The target, a lytic transglycosylase domain-containing protein from an Alphaproteobacteria bacterium: MPAKTLLTCLLLAAQTYNVPPVLLAGIYKAEGGRVGQEVANSNGTYDLGPMQINTIWVPVVAKKWGVTSTKARKAVRDDACTNVSVAAWILRNHLSETESLARALSYYHSRTPSYGQQYQMRVIGILRSNGLLKTER

The starting binder, a 118-residue nanobody: QVQLQESGGGLVQPGGSLRLSCAASGSTFSIFAMGWYRQVPGKERELVATILDSGRTLFADSARGRFTISRGNAKNTVYLQMNNLKPEDTAVYYCWSILDSDFFVETWGQGTQVTVSS

Predicted structure:
């Protein structure tokens, strides 16, 4: 189970950016990252922290915050609530773009359809196996 | 299984105040967060305020500065104090809770009507 500090960050970020909190929890479970973690990818990027924020977002976040990319990267990697808040913001951008939870989840991982769809199915599978997704009636 | 019961809604004039209460009951449970959403007919529910078991709070912009949220001593009751009410605050107010789990298991109350009109 994630620490209560991280759960607090997830819930508040989800509410701040109006994204489903269960979805952020699913992403966190699928990613399994830790504060301070950097995971190298084959394309020369890294995934940062608990929500595994890809470094492609660092320049965007740095511009948004008015700080250097170095400072933005450190904050995203090393501060749990900052990491989770950026993840929720990214997901909100994808939700606004696609108007679809499934496609937003895909885009969170990759705009390449096969990789994104595999990820989306993985997150959905995690939520289903824990009884968190129901057929609408 | 947690059940939520709201009370305190009603009719109030603009500028007035209301205090909503929500009591959680049921078998053994551990609550991570409680709070309030509201819904105007034809629109989606929107967050009003949340309070965590730690006492940390979050407010929607429309509520910030006018509303306060608190928990009772037993932490199974939450209160929403609404001051300086405006006609646009008219809505059904739903108590909402999250159980202490990895996956934010949600529970919703049945709602209480708040009407602000002259």
């Amino acid at each position: 189970m994630p620490a209560k500090t991280l759960l607090t960050c997830l819930l508040l970020a989800a509410q701040t950016y109006n994204v489903p909190p269960v979805l952020l929890a699913g992403i966190y479970k699928a990613e399994g990252g830790r504060v301070g973690q950097e995971v190298a990818n084959s394309n020369g990027t890294y995934d940062l922290g608990p929500m595994q924020i890809n470094t492609i977002w660092v320049p965007v976040v740095a511009k948004k915050w008015g700080v250097t990319s170095t400072k933005a990267r450190k904050a995203v990697r090393d501060d749990a609530c900052t990491n989770v808040s950026v993840a929720a913001w990214i997901l909100r951008n994808h939700l606004s773009e696609t108007e679809s939870l499934a496609r937003a989840l895909s885009y969170y991982h990759s705009r390449t359809p096969s990789y994104g769809q595999q990820y989306q199915m993985r997150v959905i599978g995690i939520l289903r196996s824990n009884g968190l997704l129901k057929t609408e009636r | 299984q947690v059940q939520l019961q709201e009370s305190g809604g009603g009719l109030v004039q603009p500028g007035g105040s209301l205090r909503l209460s929500c009591a959680a009951s049921g078998s053994t449970f551990s609550i991570f967060a409680m709070g309030w959403y509201r819904q105007v007919p034809g629109k989606e529910r929107e967050l009003v305020a949340t309070i965590l078991d730690s006492g940390r709070t979050l407010f929607a912009d429309s509520a910030r500065g006018r509303f306060t949220i608190s928990r009772g001593n037993a932490k199974n009751t939450v209160y929403l104090q609404m001051n300086n009410l405006k006609p646009e605050d008219t809505a059904v107010y739903y108590c909402w809770s999250i159980l202490d789990s990895d996956f934010f298991v949600e529970t919703w109350g049945q709602g209480t009507q708040v009407t602000v009109s002259s």

The site was largely helical, with a leucine-rich stretch from target K4 to Q15 and a neighbouring patch around target P21, A25 and L132. All three of the binder's complementarity-determining regions (CDRs) met the first stretch, and CDR3 also reached the patch. Residues are numbered sequentially along each chain, not by an antibody scheme, and belong to the binder unless marked as the target's. Every structure and outcome here was computed, not measured in a laboratory.

## Design 1: F32Y and F103N

With the swaps F32Y and F103N, affinity for the target was predicted to decrease. In CDR1, F32 had rested against target L7, T8 and L11; tyrosine kept both leucines, reached target K4 and hydrogen-bonded to target T8. In CDR3, F103 had covered target A25, K29, I126, L127, N130 and L132, a surface that the small, polar asparagine only grazed. Lost hydrophobic contact was a plausible cause, although two residues changed and the pose shifted. The starting design remained the running best.

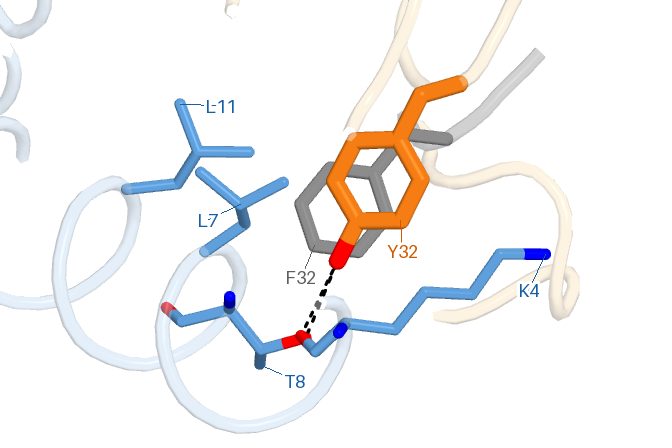
F32Y is shown with target K4, L7, T8 and L11, with the old side chain gray, the new one orange and target residues blue. Here and below, any dashes link polar atoms that lie close in one sampled model; the discussion ignores those that don't recur across predictions.

## Design 2: F103L

With F103L introduced, predicted affinity held roughly steady. Leucine made no consistent contact where phenylalanine had spanned the patch around target A25 and L132. The contacts did not explain why this cost so little, and the result cautioned against blaming design 1 on the lost ring alone. The swap was not kept.

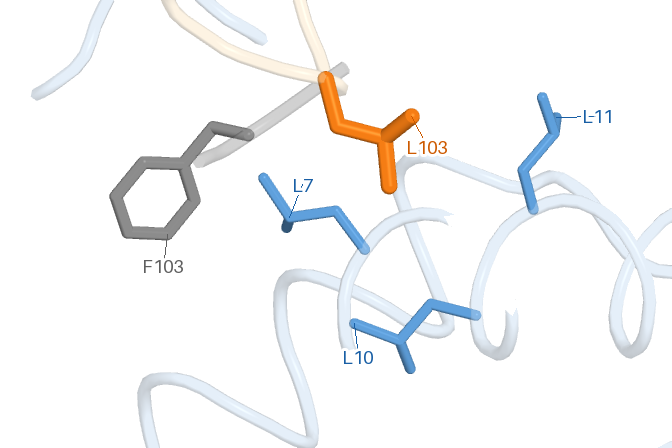
F103L is shown near target L7, L10 and L11, with the old binder laid onto the new pose.

## Design 3: L58W and D102K

Computed affinity following L58W and D102K turned out far lower. L58 in CDR2 had lain against target L12 and Q15, and D102 in CDR3 against target M1 and P2. The variant could not be placed reliably on the target. Either tryptophan's bulk or the reversed charge could have been responsible, and both swaps were dropped.

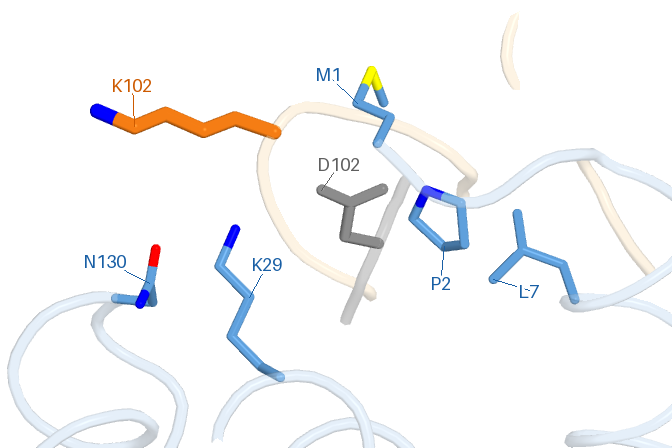
D102K is overlaid on the earlier pose beside target M1, P2, L7, K29 and N130.

## Design 4: L58R and E106D

Carrying L58R and E106D, the binder was greatly impaired in predicted binding relative to the running best. Arginine put a charge where leucine had met target L12 and Q15, while aspartate shortened a CDR3 residue that had only brushed target P21. No dependable binding mode emerged. Disrupting the leucine-to-leucine contact seemed the likelier cause, but this was not isolated. Neither swap was retained.

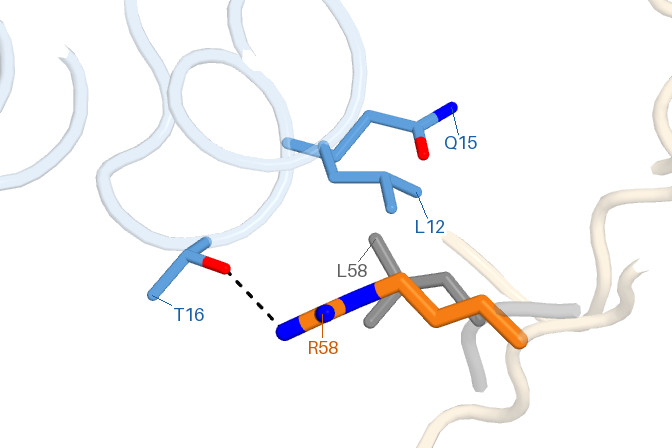
L58R is shown beside target L12, Q15 and T16.

## Design 5: L52F and F104D

The pair L52F and F104D counted as a heavy loss for modelled binding. L52 in CDR2 had touched target T8 and L12, and F104 in CDR3 had sat among target L7, L10, L11, P21 and A25. The variant's placement was uncertain. Burying a carboxylate among nonpolar side chains is costly, which made F104D suspect, though the larger ring at position 52 might also have interfered. The starting design stood.

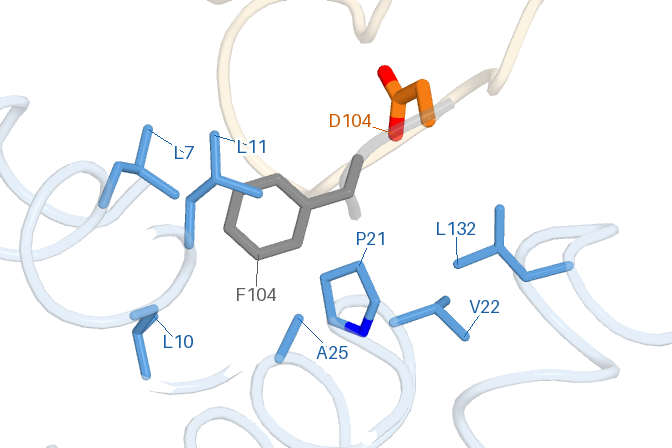
F104D is overlaid on the earlier pose among target L7, L10, L11, P21 and A25.

## Design 6: D100A and E106W

Next came D100A and E106W, which together improved predicted binding. Both lay in CDR3. Alanine gave up a salt bridge to target K4 and only skimmed target L7. Tryptophan settled against target P21 and V22, where glutamate had hardly made contact, and its broad ring probably suited these nonpolar residues better.

The pose also shifted. In the framework, E44 gained a salt bridge to target R92 and R45 a backbone hydrogen bond to target N18. F32 reached target K4, while T50 left target Q15 and L52 left target T8. The credit could not be divided between the swaps, and both entered the new running best.

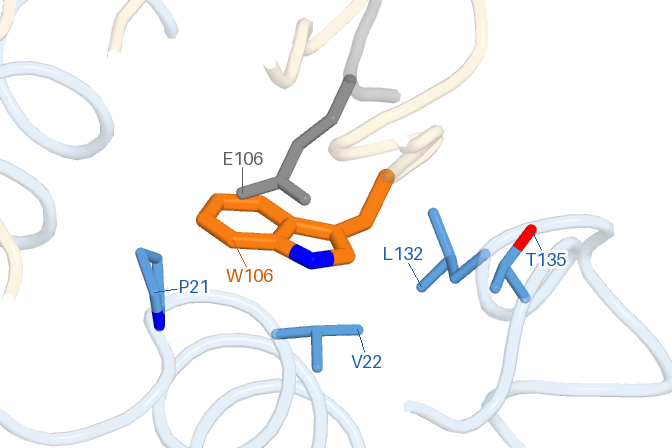
E106W is shown with target P21, V22, L132 and T135.

## Design 7: F104L

With F104L added, affinity was expected to increase. In the shifted pose, F104 had touched only target A25 and L132. Leucine kept both and added target K29, I126 and N130. The smaller, branched side chain apparently fitted this patch better than a flat ring while remaining hydrophobic. The swap was carried forward.

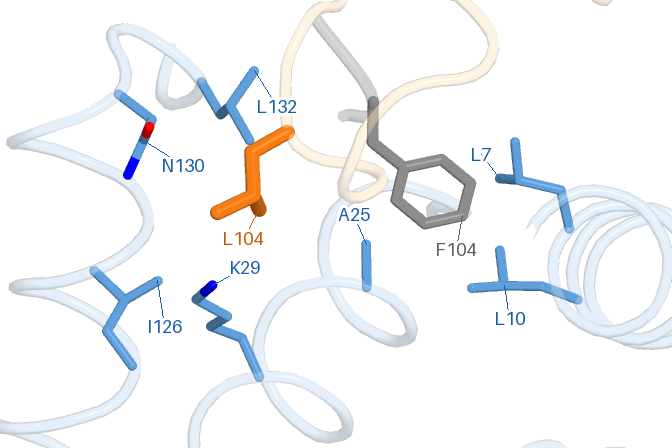
F104L is shown among target A25, K29, I126, N130 and L132.

## Design 8: F32L and L58V

Once F32L and L58V were introduced, modelled affinity fell sharply. F32 had covered target K4, L7 and L11, and L58 had covered target L11, L12 and Q15. Both replacements were hydrophobic but smaller, so they may have fallen short of the helix, although there was no trustworthy pose to confirm it. Design 7 remained the running best.

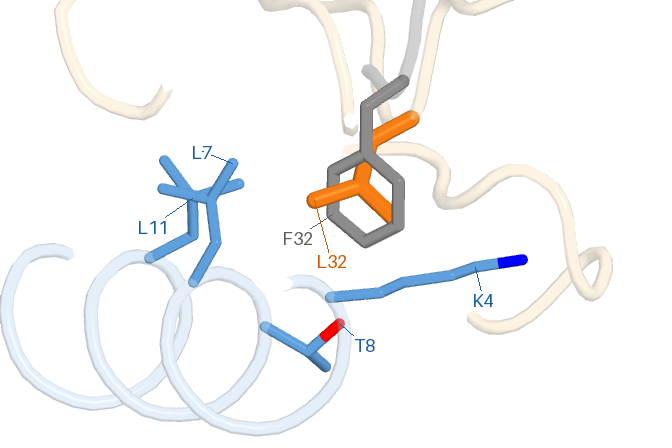
F32L is shown beside target K4, L7, T8 and L11.

## Design 9: A33T and L58V

Predicted affinity after A33T and L58V came out much lower. Threonine added bulk and a hydroxyl at a CDR1 position that had just grazed target L11, and valine again shortened the side chain facing target L11, L12 and Q15. The new contacts could not be resolved. Two losses sharing L58V cast suspicion on it, but each included a second swap. Both changes were discarded.

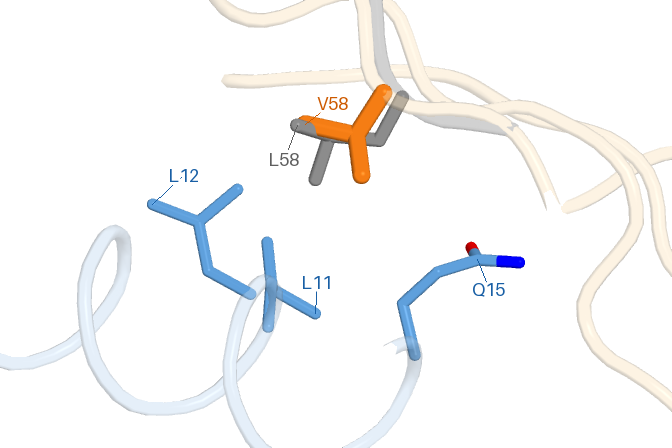
L58V is shown beside target L11, L12 and Q15.

## Design 10: F32L and F103V

Bearing F32L and F103V, the binder was predicted to bind far more weakly than the running best. F103 by now lay against target A3, L6, L7 and Y28, sharing target L7 with F32. Shrinking both residues may have stripped too much cover from that part of the helix, but the variant had no credible pose to inspect. Neither swap was kept.

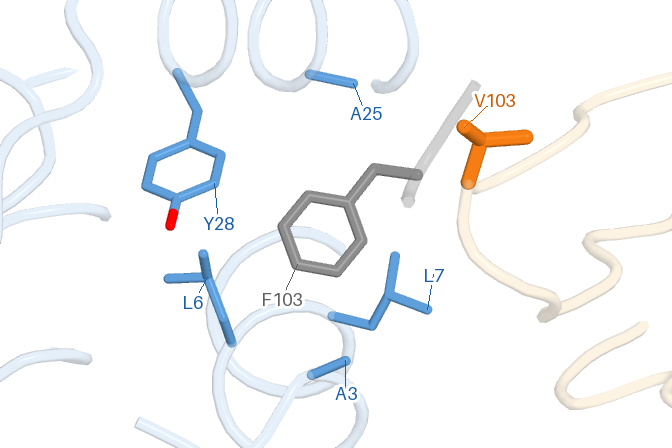
F103V is overlaid on the earlier pose near target A3, L6, L7, A25 and Y28.

## Design 11: I98T and D102F

I98T and D102F amounted to a loss for computed binding. In CDR3, I98 had pressed against target L7, which the more polar threonine scarcely reached. Phenylalanine met target L6 and Y28, whereas D102 had only brushed target K29. Elsewhere, R56 lost target L12 and F103 traded target A3 for A25. The new aromatic contacts seemingly failed to offset the losses, and the pair was dropped.

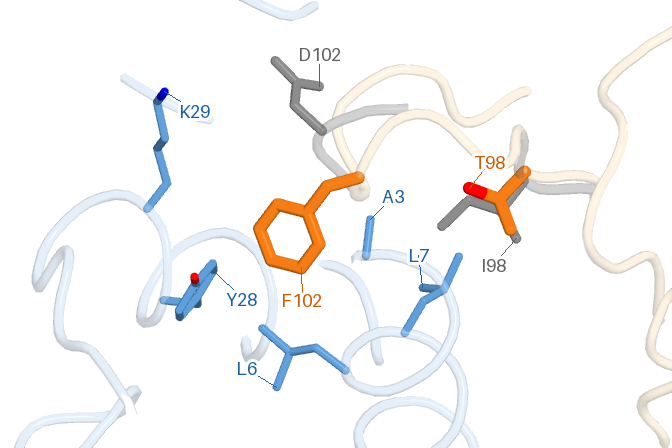
D102F and I98T are shown with target A3, L6, L7, Y28 and K29.

## Design 12: R56G and F103N

Then came R56G and F103N, which greatly worsened predicted binding. Glycine removed the CDR2 side chain that had leaned on target L12. Asparagine left the surface formed by target A3, L6, L7 and Y28 and made only glancing contact with target N130 and L132, while L104 exchanged target N130 for L7. Reduced nonpolar contact in two loops was the likely explanation. The running best was unchanged.

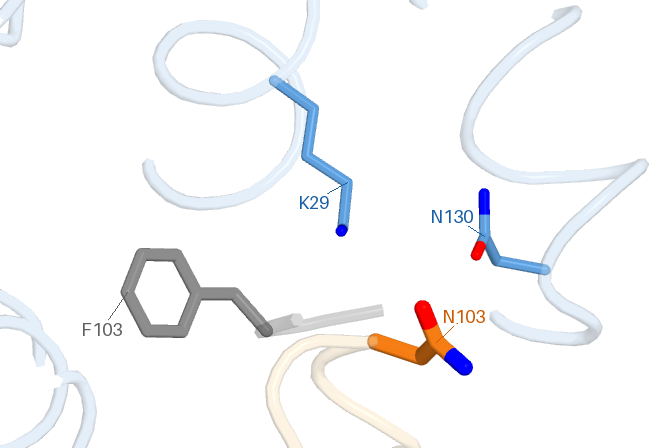
F103N is shown near target K29 and N130, with the old binder laid onto the new pose.

## Design 13: D102E

In the case of D102E, affinity was predicted to drop steeply. Aspartate had lightly touched target K29, and glutamate, one methylene longer, found no stable partner. That local change hardly explained the outcome, so the effect may have been indirect: R45 came close to the like-charged target R137, R56 lost target L12, W96 lost target L11, and F103 moved from target A3 to A25. Aspartate was retained.

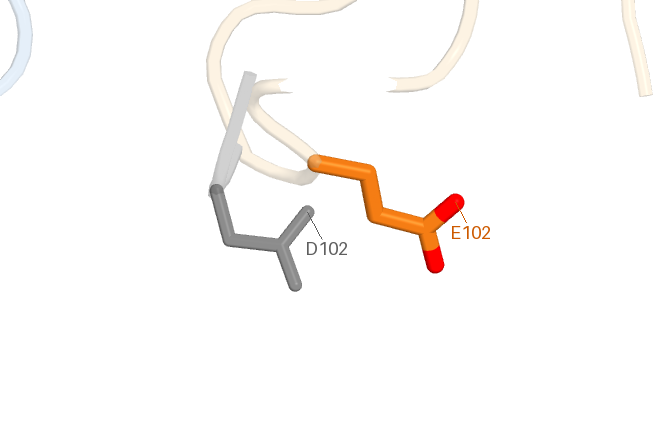
D102E is shown with the old binder laid onto the new pose and no target residue close enough to draw.

## Design 14: I98V and F103L

With I98V and F103L in place, computed affinity rose. Valine preserved the contact with target L7 that the similarly sized threonine had weakened, suggesting that nonpolar character mattered there. L103 kept target L6, L7 and Y28, released target A3 and added target A25 and K29. Framework W108 also gained target R137. F103L had been about neutral in design 2, so the gain could have reflected its altered surroundings, I98V or both. This design became the running best.

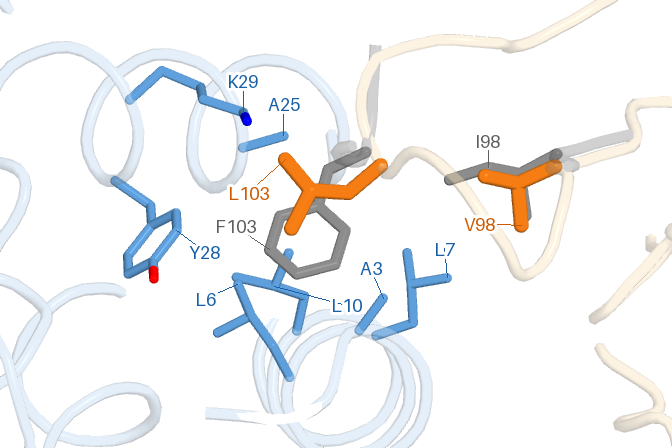
F103L and I98V are shown with target L6, L7, A25, Y28 and K29.

## Design 15: F32E

Modelled affinity following F32E proved lower. Phenylalanine had spanned target K4, L7, T8 and L11, whereas glutamate kept only the first two and formed a salt bridge with the lysine. Meanwhile, D53 lost its own bridge to target K4, A100 lost contact with that residue, and target K29 exchanged its contact with L103 for a backbone hydrogen bond with D102. In effect, one salt bridge appeared to replace another at the expense of hydrophobic cover. The swap was rejected.

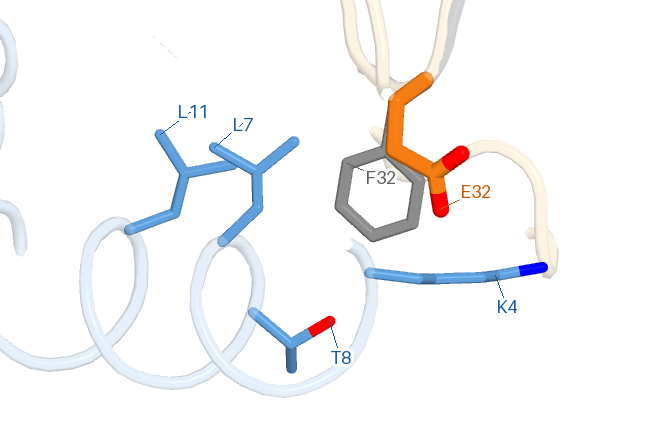
F32E is shown beside target K4, L7, T8 and L11.

## Design 16: L58E

Carrying L58E, the binder fell far below the running best in predicted binding. Leucine had rested on target L11, L12 and Q15, and with glutamate no reliable complex was obtained. This swap isolated position 58, and it suggested that a carboxylate could not replace a hydrophobic side chain beside two target leucines. L58 stayed.

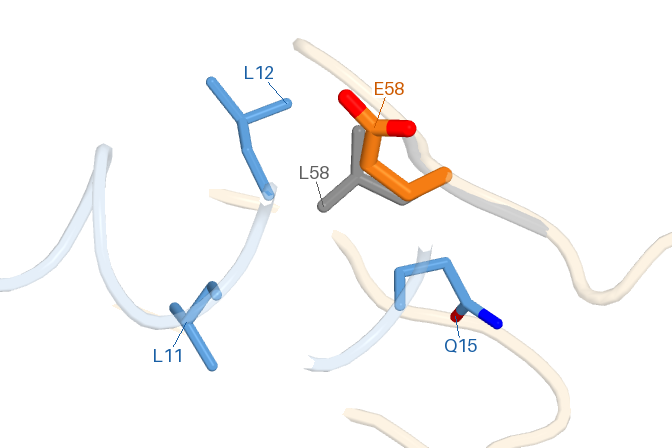
L58E is overlaid on the earlier pose beside target L11, L12 and Q15.

## The resulting binder

Design 14 was the best overall and was predicted to bind far better than the start. It carried I98V, D100A, F103L, F104L and E106W, all in CDR3.

Its sequence: QVQLQESGGGLVQPGGSLRLSCAASGSTFSIFAMGWYRQVPGKERELVATILDSGRTLFADSARGRFTISRGNAKNTVYLQMNNLKPEDTAVYYCWSVLASDLLVWTWGQGTQVTVSS

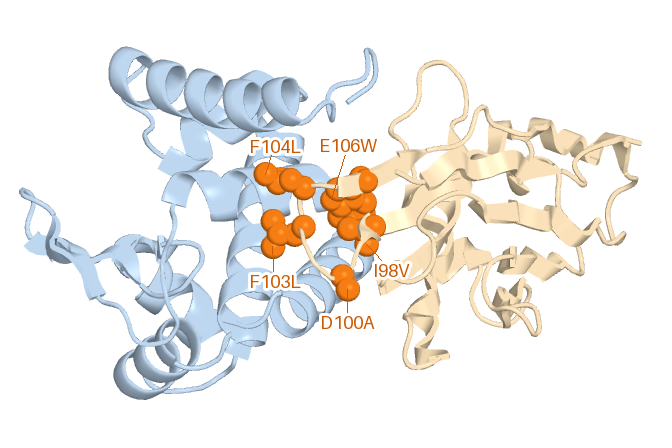
The whole final complex is shown with the target pale blue, the binder pale orange and the side chains that differ from the start as orange spheres.

The predictions favored hydrophobic cover along target L7, L11 and L12: phenylalanine at binder position 32, leucine at 58 and a nonpolar branched residue at 98, supported by W96 and R56. On the neighbouring surface, they favored leucines at 103 and 104 around target A25 and K29, and tryptophan at 106, introduced with alanine at 100, over target P21 and V22. Salt bridges from D53 to target K4 and from E44 to target R92 accompanied this core, as did backbone hydrogen bonds from R45 and L47, though none of those four binder positions was varied.

The predictions argued against placing charged or small polar residues in the hydrophobic core, even to gain a salt bridge. Every design that altered F32, L58 or D102 fared worse, often alongside a second swap, so these residues were best left alone.